Designing a minibinder for the flagellar secretion chaperone FliS

Target, FliS from Gammaproteobacteria: MGLTGANAYTKMSAATGVENADPHRLIQMLIDGAIEKINRAKFFMNNKKLAEKGQHISWAISIIGGLRGSLNMEQGGDLAHNLDALYDYCCTALVAANLENSEEKLNDVLGVMQQVKEGWDGIREQALQEMQS

Starting binder: MSKLTKKQKKLIKIIEKEADKVIKKAKKIGGEKGEKIVKAKSKRRIQFLEFYLSGGISLEAIANALDDLN

Structure prediction before any mutation:
Amino acid sequence: MGLTGANAYTKMSAATGVENADPHRLIQMLIDGAIEKINRAKFFMNNKKLAEKGQHISWAISIIGGLRGSLNMEQGGDLAHNLDALYDYCCTALVAANLENSEEKLNDVLGVMQQVKEGWDGIREQALQEMQS
Amino acid sequence: MSKLTKKQKKLIKIIEKEADKVIKKAKKIGGEKGEKIVKAKSKRRIQFLEFYLSGGISLEAIANALDDLN
Repeated sequence: MGLTGANAYTKMSAATGVENADPHRLIQMLIDGAIEKINRAKFFMNNKKLAEKGQHISWAISIIGGLRGSLNMEQGGDLAHNLDALYDYCCTALVAANLENSEEKLNDVLGVMQQVKEGWDGIREQALQEMQS
Repeated sequence: MSKLTKKQKKLIKIIEKEADKVIKKAKKIGGEKGEKIVKAKSKRRIQFLEFYLSGGISLEAIANALDDLN
């Protein structure tokens, strides 16, 4: 368990370029990154830069896929299942937003992701205390 | 759902007591509307904390997912 945990931390640090990154911080970065890419896609959509819009939507879908992959469905209980369903909805809505050039669907996804962000950010202090144990 | 250690359950209890104090304060300031908003946020925070403490995030899956994005 500890050796597996240490290997995961090393792998996360190498992948992110952030030394001593903890899993709570990395999930924050994924959530914030997805939100950033969706906001960027809205900007490009509104400025008729459709190739850039599609690139950022695809990037957001990949980031949310990473969030889905981070869920332990056996240990995470009802919230893991609820988050998985929310992330699935977000990806489906992003695909539709890209095809339809729908700012409304981008805003819907942003609303969901903002609620996830608020919940995740709210446990930062306690998450750090558990890591130090 | 109750896969938490004794130490982790004690932490949840402490956070619940803190939430009760904050909810009472929100009711004094903003009435039932203030109470409802803070109560919902407190419930969500506790849900995420239980999820995190119970092992809801896979460390190996995070590392693998990040490799796929690089």

Every structure and binding outcome here is a computed prediction, and none has been measured.

1. Problem: With the starting binder as the reference, what does I62L in its third helix do? Solution: The mutant is predicted to bind far better and becomes the reference. Leucine keeps isoleucine's contacts with target M12, L26 and I27 and adds P23 and S70, while binder L66 now reaches target T16 and L30. Moving the branch farther from the backbone probably seats the helix more snugly.

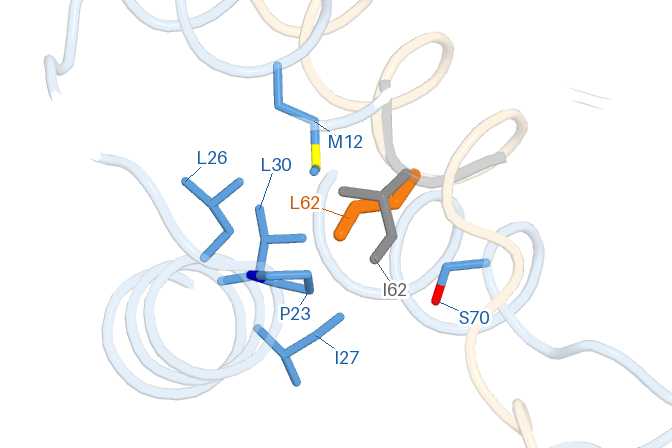
I62L near target M12, L26 and I27, with the old side chain gray, the new one orange and target residues blue. Here and below, any dashes link polar atoms that lie close in one sampled model; the discussion ignores those that don't recur across predictions.

2. Problem: What follows from F51Q in the binder's helix 2? Solution: Predicted binding is far worse, so the reference stands. Phenylalanine lies in a hydrophobic patch that includes target L71, L79, A80, L83 and W120. The mutant cannot be placed reliably, perhaps because a polar amide is costly to bury there.

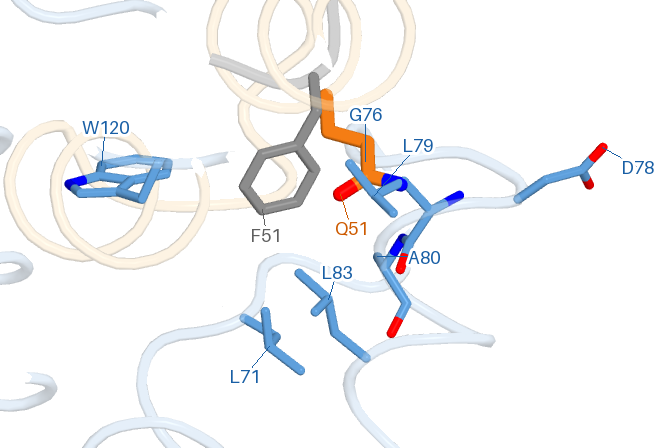
F51Q with target L71, L79, L83 and W120.

3. Problem: How does L62V compare with the reference? Solution: It is predicted to bind worse. Valine holds target L26 and I27 but loses M12, P23 and S70. It seems too short to span the site, despite new contacts farther along the helix.

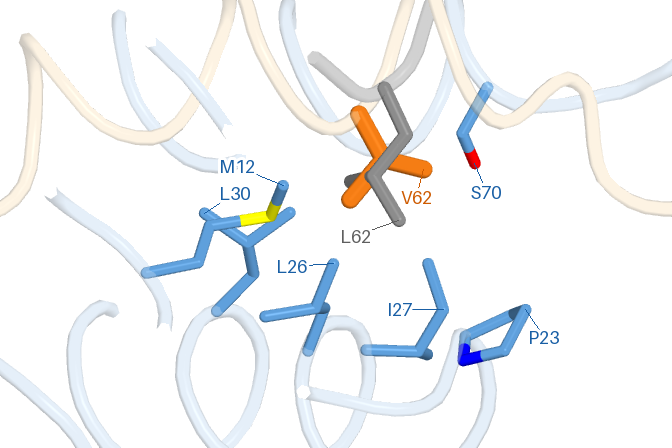
L62V amid target M12, P23, L26, I27 and S70.

4. Problem: What about F48I/Y52I/S58D, in helix 2 and the following loop? Solution: This mutant is predicted to bind far worse, and its placement is uncertain. In the reference, both rings touch target W120 and I123, and the serine forms a backbone hydrogen bond with target S70. Losing aromatic bulk is a plausible cause, but the mutations are not separated here.

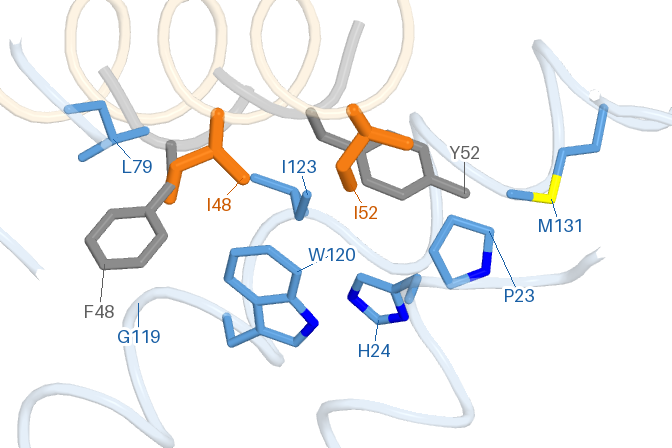
F48I/Y52I near target H24, W120 and I123.

5. Problem: How does M1F/I15A/L69F, spanning the N-terminus and helices 1 and 3, fare? Solution: Worse binding is predicted. Binder position 1 leaves target G77, position 15 leaves target Q126, and position 69 keeps target I63 but loses S62. Any of these losses could contribute.

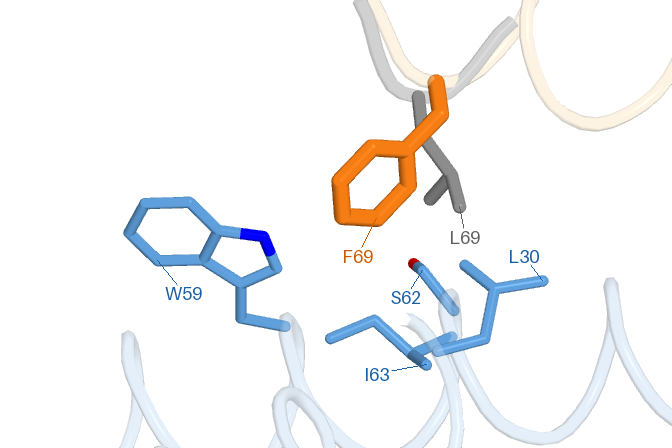
L69F beside target L30, W59, S62 and I63.

6. Problem: What does L69H do alone? Solution: The mutant is predicted to bind worse. Histidine touches target S62 but no longer I63, and binder L62 trades target P23 and I27 for L30 and G66. A polar ring at the tip may shift how the whole helix sits.

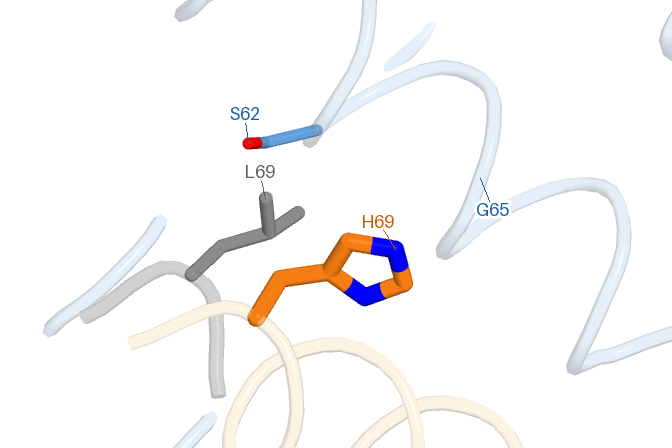
L69H with target S62 and G65.

7. Problem: What happens with F48V/A65Y/D67F, across helices 2 and 3? Solution: Binding is predicted to be far worse, with no dependable model of the complex. Valine may underfill the site around target L83 and W120, and tyrosine may crowd target G66, where alanine sits. The replaced aspartate only grazes target A15. The individual effects remain unknown.

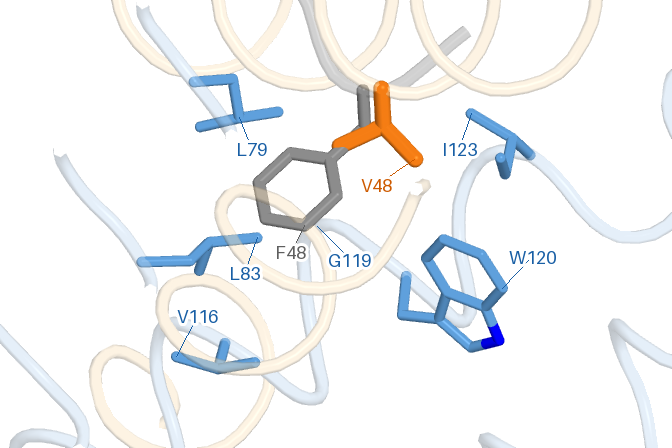
F48V among target L79, L83, W120 and I123.

8. Problem: Does R45H, in helix 2, make a difference? Solution: Predicted binding is about the same, and arginine stays. Histidine keeps the hydrogen bond to the backbone of target G122, loses the one to Q126 and touches I123. The lost bond appears dispensable.

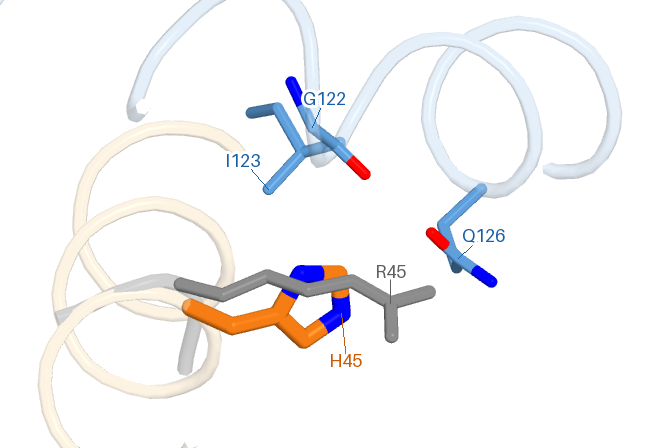
R45H next to target G122, I123 and Q126.

9. Problem: Where does R45E/F48M/L62M rank? Solution: It is predicted to bind far worse, and cannot be positioned with confidence. It reverses a charge near target G122 and puts flexible methionines at the hydrophobic sites around target W120 and I27. Poorer shape matching is possible, though no mutation can be singled out.

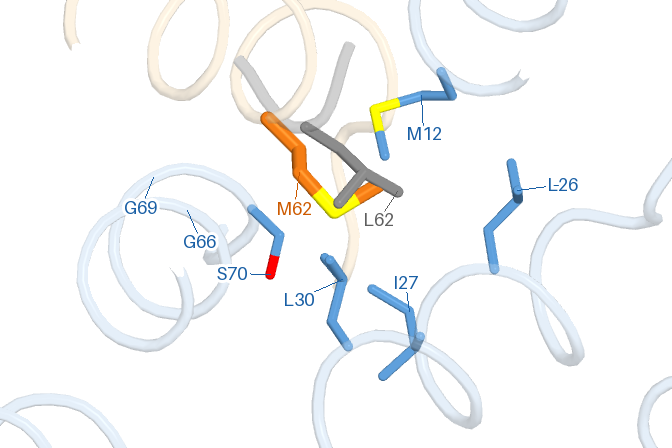
L62M with target M12, L26, I27 and L30.

10. Problem: What comes of I15T/L66V/D68A, in helices 1 and 3? Solution: This mutant is predicted to bind better and becomes the reference. Threonine still meets target Q126, while valine keeps target L26 but gives up M12, T16 and L30. Where aspartate has no steady partner, alanine touches target I63 and hydrogen-bonds through its backbone to W59. Binder L69 moves onto target M29 and L30. Removing a charge beside this hydrophobic surface may help, but the gain belongs to the set.

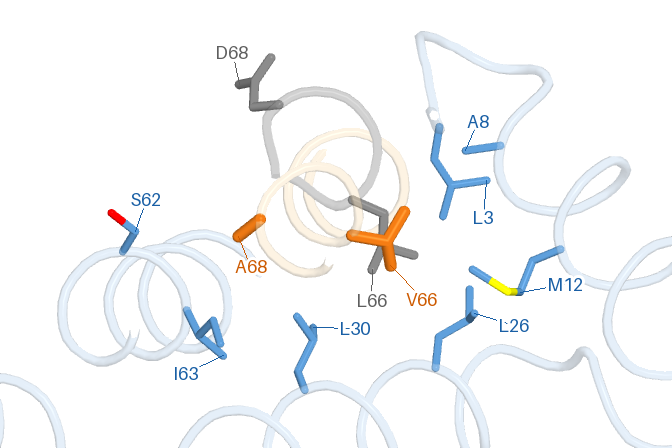
L66V/D68A near target M12, L26, L30 and I63.

11. Problem: What is the effect of K7Q in helix 1? Solution: Predicted binding hardly changes, and lysine is retained. Glutamine loses lysine's hydrogen bond to target S133 and finds no lasting replacement, suggesting that this peripheral contact adds little.

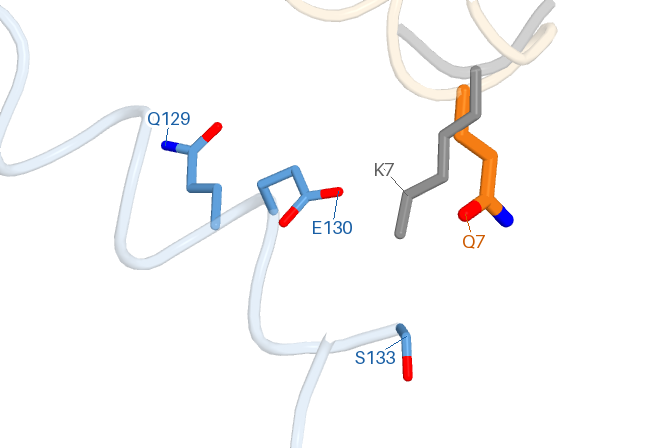
K7Q beside target Q129, E130 and S133.

12. Problem: How does Y52I behave by itself? Solution: It is predicted to bind worse. Isoleucine keeps target H24 and W120 but exchanges I123 and A127 for M131, and binder R45 loses its hydrogen bonds to the target. The broad tyrosine ring probably fills this site more fully.

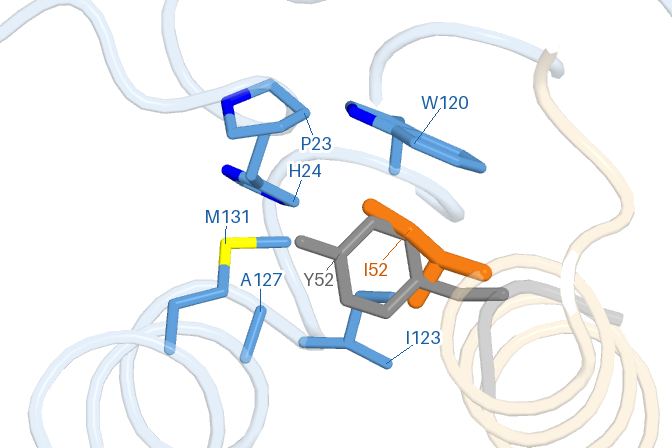
Y52I amid target H24, W120, I123, A127 and M131.

13. Problem: And R45T, which shortens a helix 2 side chain? Solution: The prediction is essentially unchanged, so the reference stands. Threonine merely brushes target G122 and I123, without arginine's hydrogen bonds, while binder R44 gains contact with target G119. Those bonds seem to matter little.

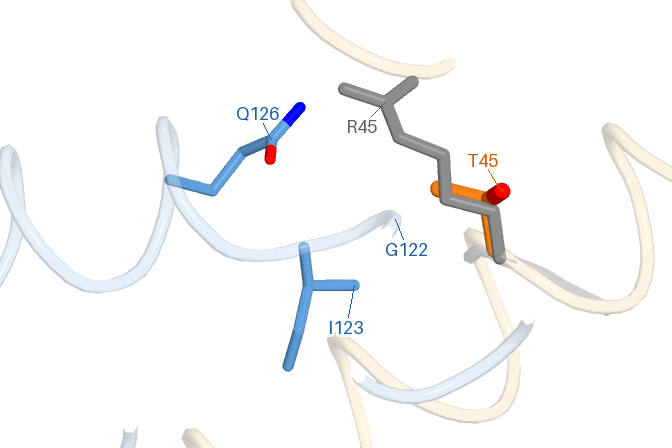
R45T with target G122, I123 and Q126.

14. Problem: What does L69F do alone in the current reference? Solution: The mutant is predicted to bind worse. Phenylalanine keeps target L30, swaps M29 for M12 and adds a backbone hydrogen bond to W59, but binder A68 loses target I63. The ring may be too bulky to preserve the neighboring fit.

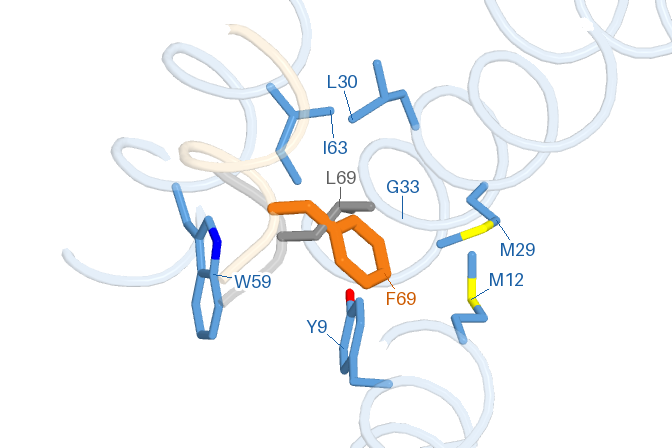
L69F among target M12, M29, L30, W59 and I63.

15. Problem: How does F51I, in helix 2, fare? Solution: Better binding is predicted, making this the reference. Isoleucine keeps target L79, A80 and L83 but lets go of L71, G76 and W120. Binder K3, R45 and Q47 gain target Q75, G119 and L79, respectively, although the arginine's hydrogen bonds disappear. A compact hydrophobic residue may let its neighbors settle closer without the burial cost of glutamine.

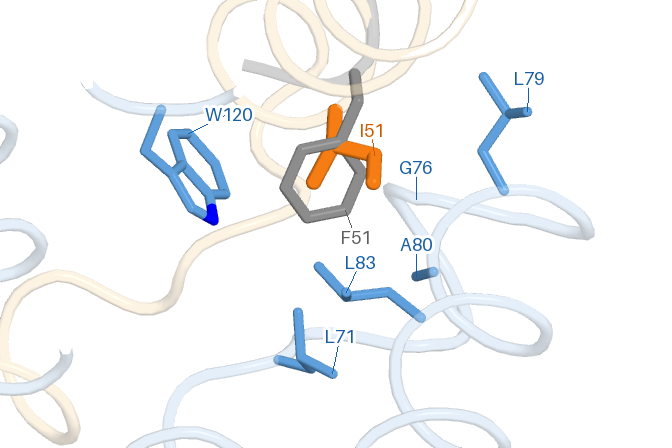
F51I near target L79, A80, L83 and W120.

16. Problem: What follows from S58D/A61E/A65R, in helix 3 and the loop before it? Solution: This mutant is predicted to bind far worse. Aspartate keeps the backbone hydrogen bond with target S70, glutamate skims G69 and S70 as alanine does, and arginine adds G69 to the G66 contact. These local contacts do not explain the drop. Farther away, binder Y52 loses target P23 and its bond to H24, hinting at a wider shift.

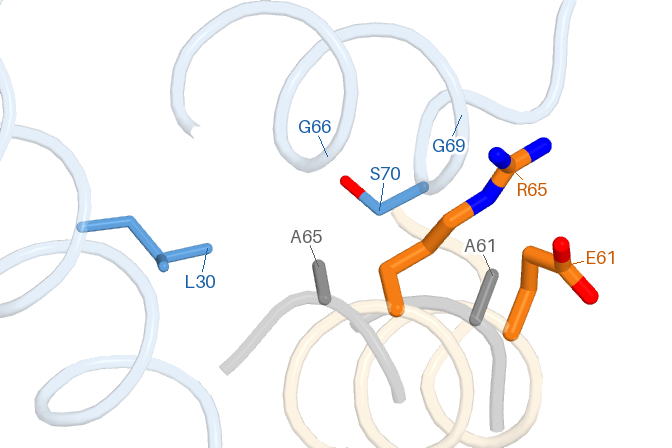
A61E/A65R beside target L30, G66, G69 and S70.

17. Problem: What does K41L/R45A/I51F do to helix 2? Solution: Predicted binding is far worse. Leucine loses lysine's contact with target E118, and alanine leaves G119 and G122. Phenylalanine regains its earlier partners, while binder F48 slips from target L83 and V116 toward L79 and I123. Mutant 15 suggests that I51F accounts for some of the loss, but the other shares are unresolved.

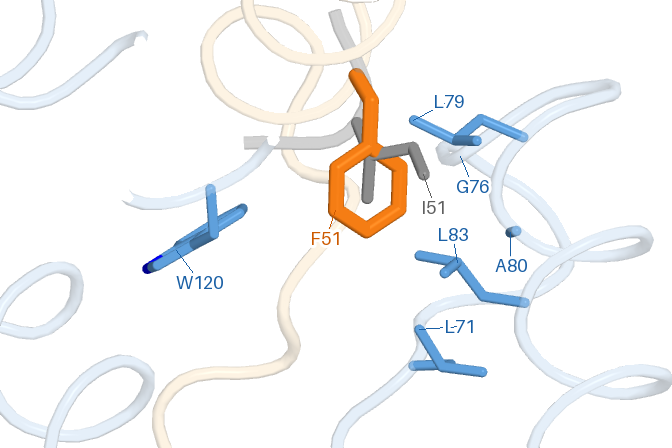
I51F with target L71, L79, L83 and W120.

The best design is mutant 15, which carries I15T/F51I/I62L/L66V/D68A and is predicted to bind far better than the start.

Its sequence: MSKLTKKQKKLIKITEKEADKVIKKAKKIGGEKGEKIVKAKSKRRIQFLEIYLSGGISLEALANAVDALN

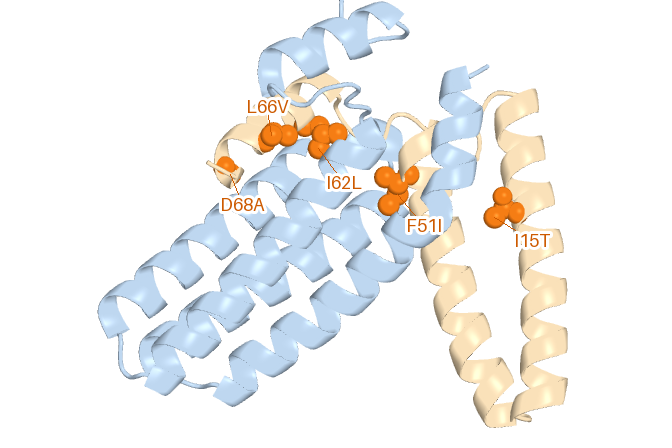
The final complex, with FliS pale blue, the binder pale orange and side chains that differ from the start as orange spheres.

The predictions favor a binder whose helices 2 and 3 present closely fitted hydrophobic side chains. On helix 2, they favor compact isoleucine at 51 against target L79, A80 and L83, and tyrosine at 52 against target H24 and W120. Binder F48 also looks worth keeping, though it changes only in combinations. On helix 3, they favor leucine at 62 against target P23, L26 and I27, and leucine at 69 against target M29 and L30. Small binder residues V66 and A68 are supported only as a set with T15. The loop between these helices makes backbone hydrogen bonds with target S70 and N72, whereas the hydrogen bonds from binder K7 and R45 appear optional.

The changes to avoid in the binder are polar glutamine at 51, isoleucine at 52, β-branched residues at 62, rings at 69, and the combined addition of charges at 58, 61 and 65.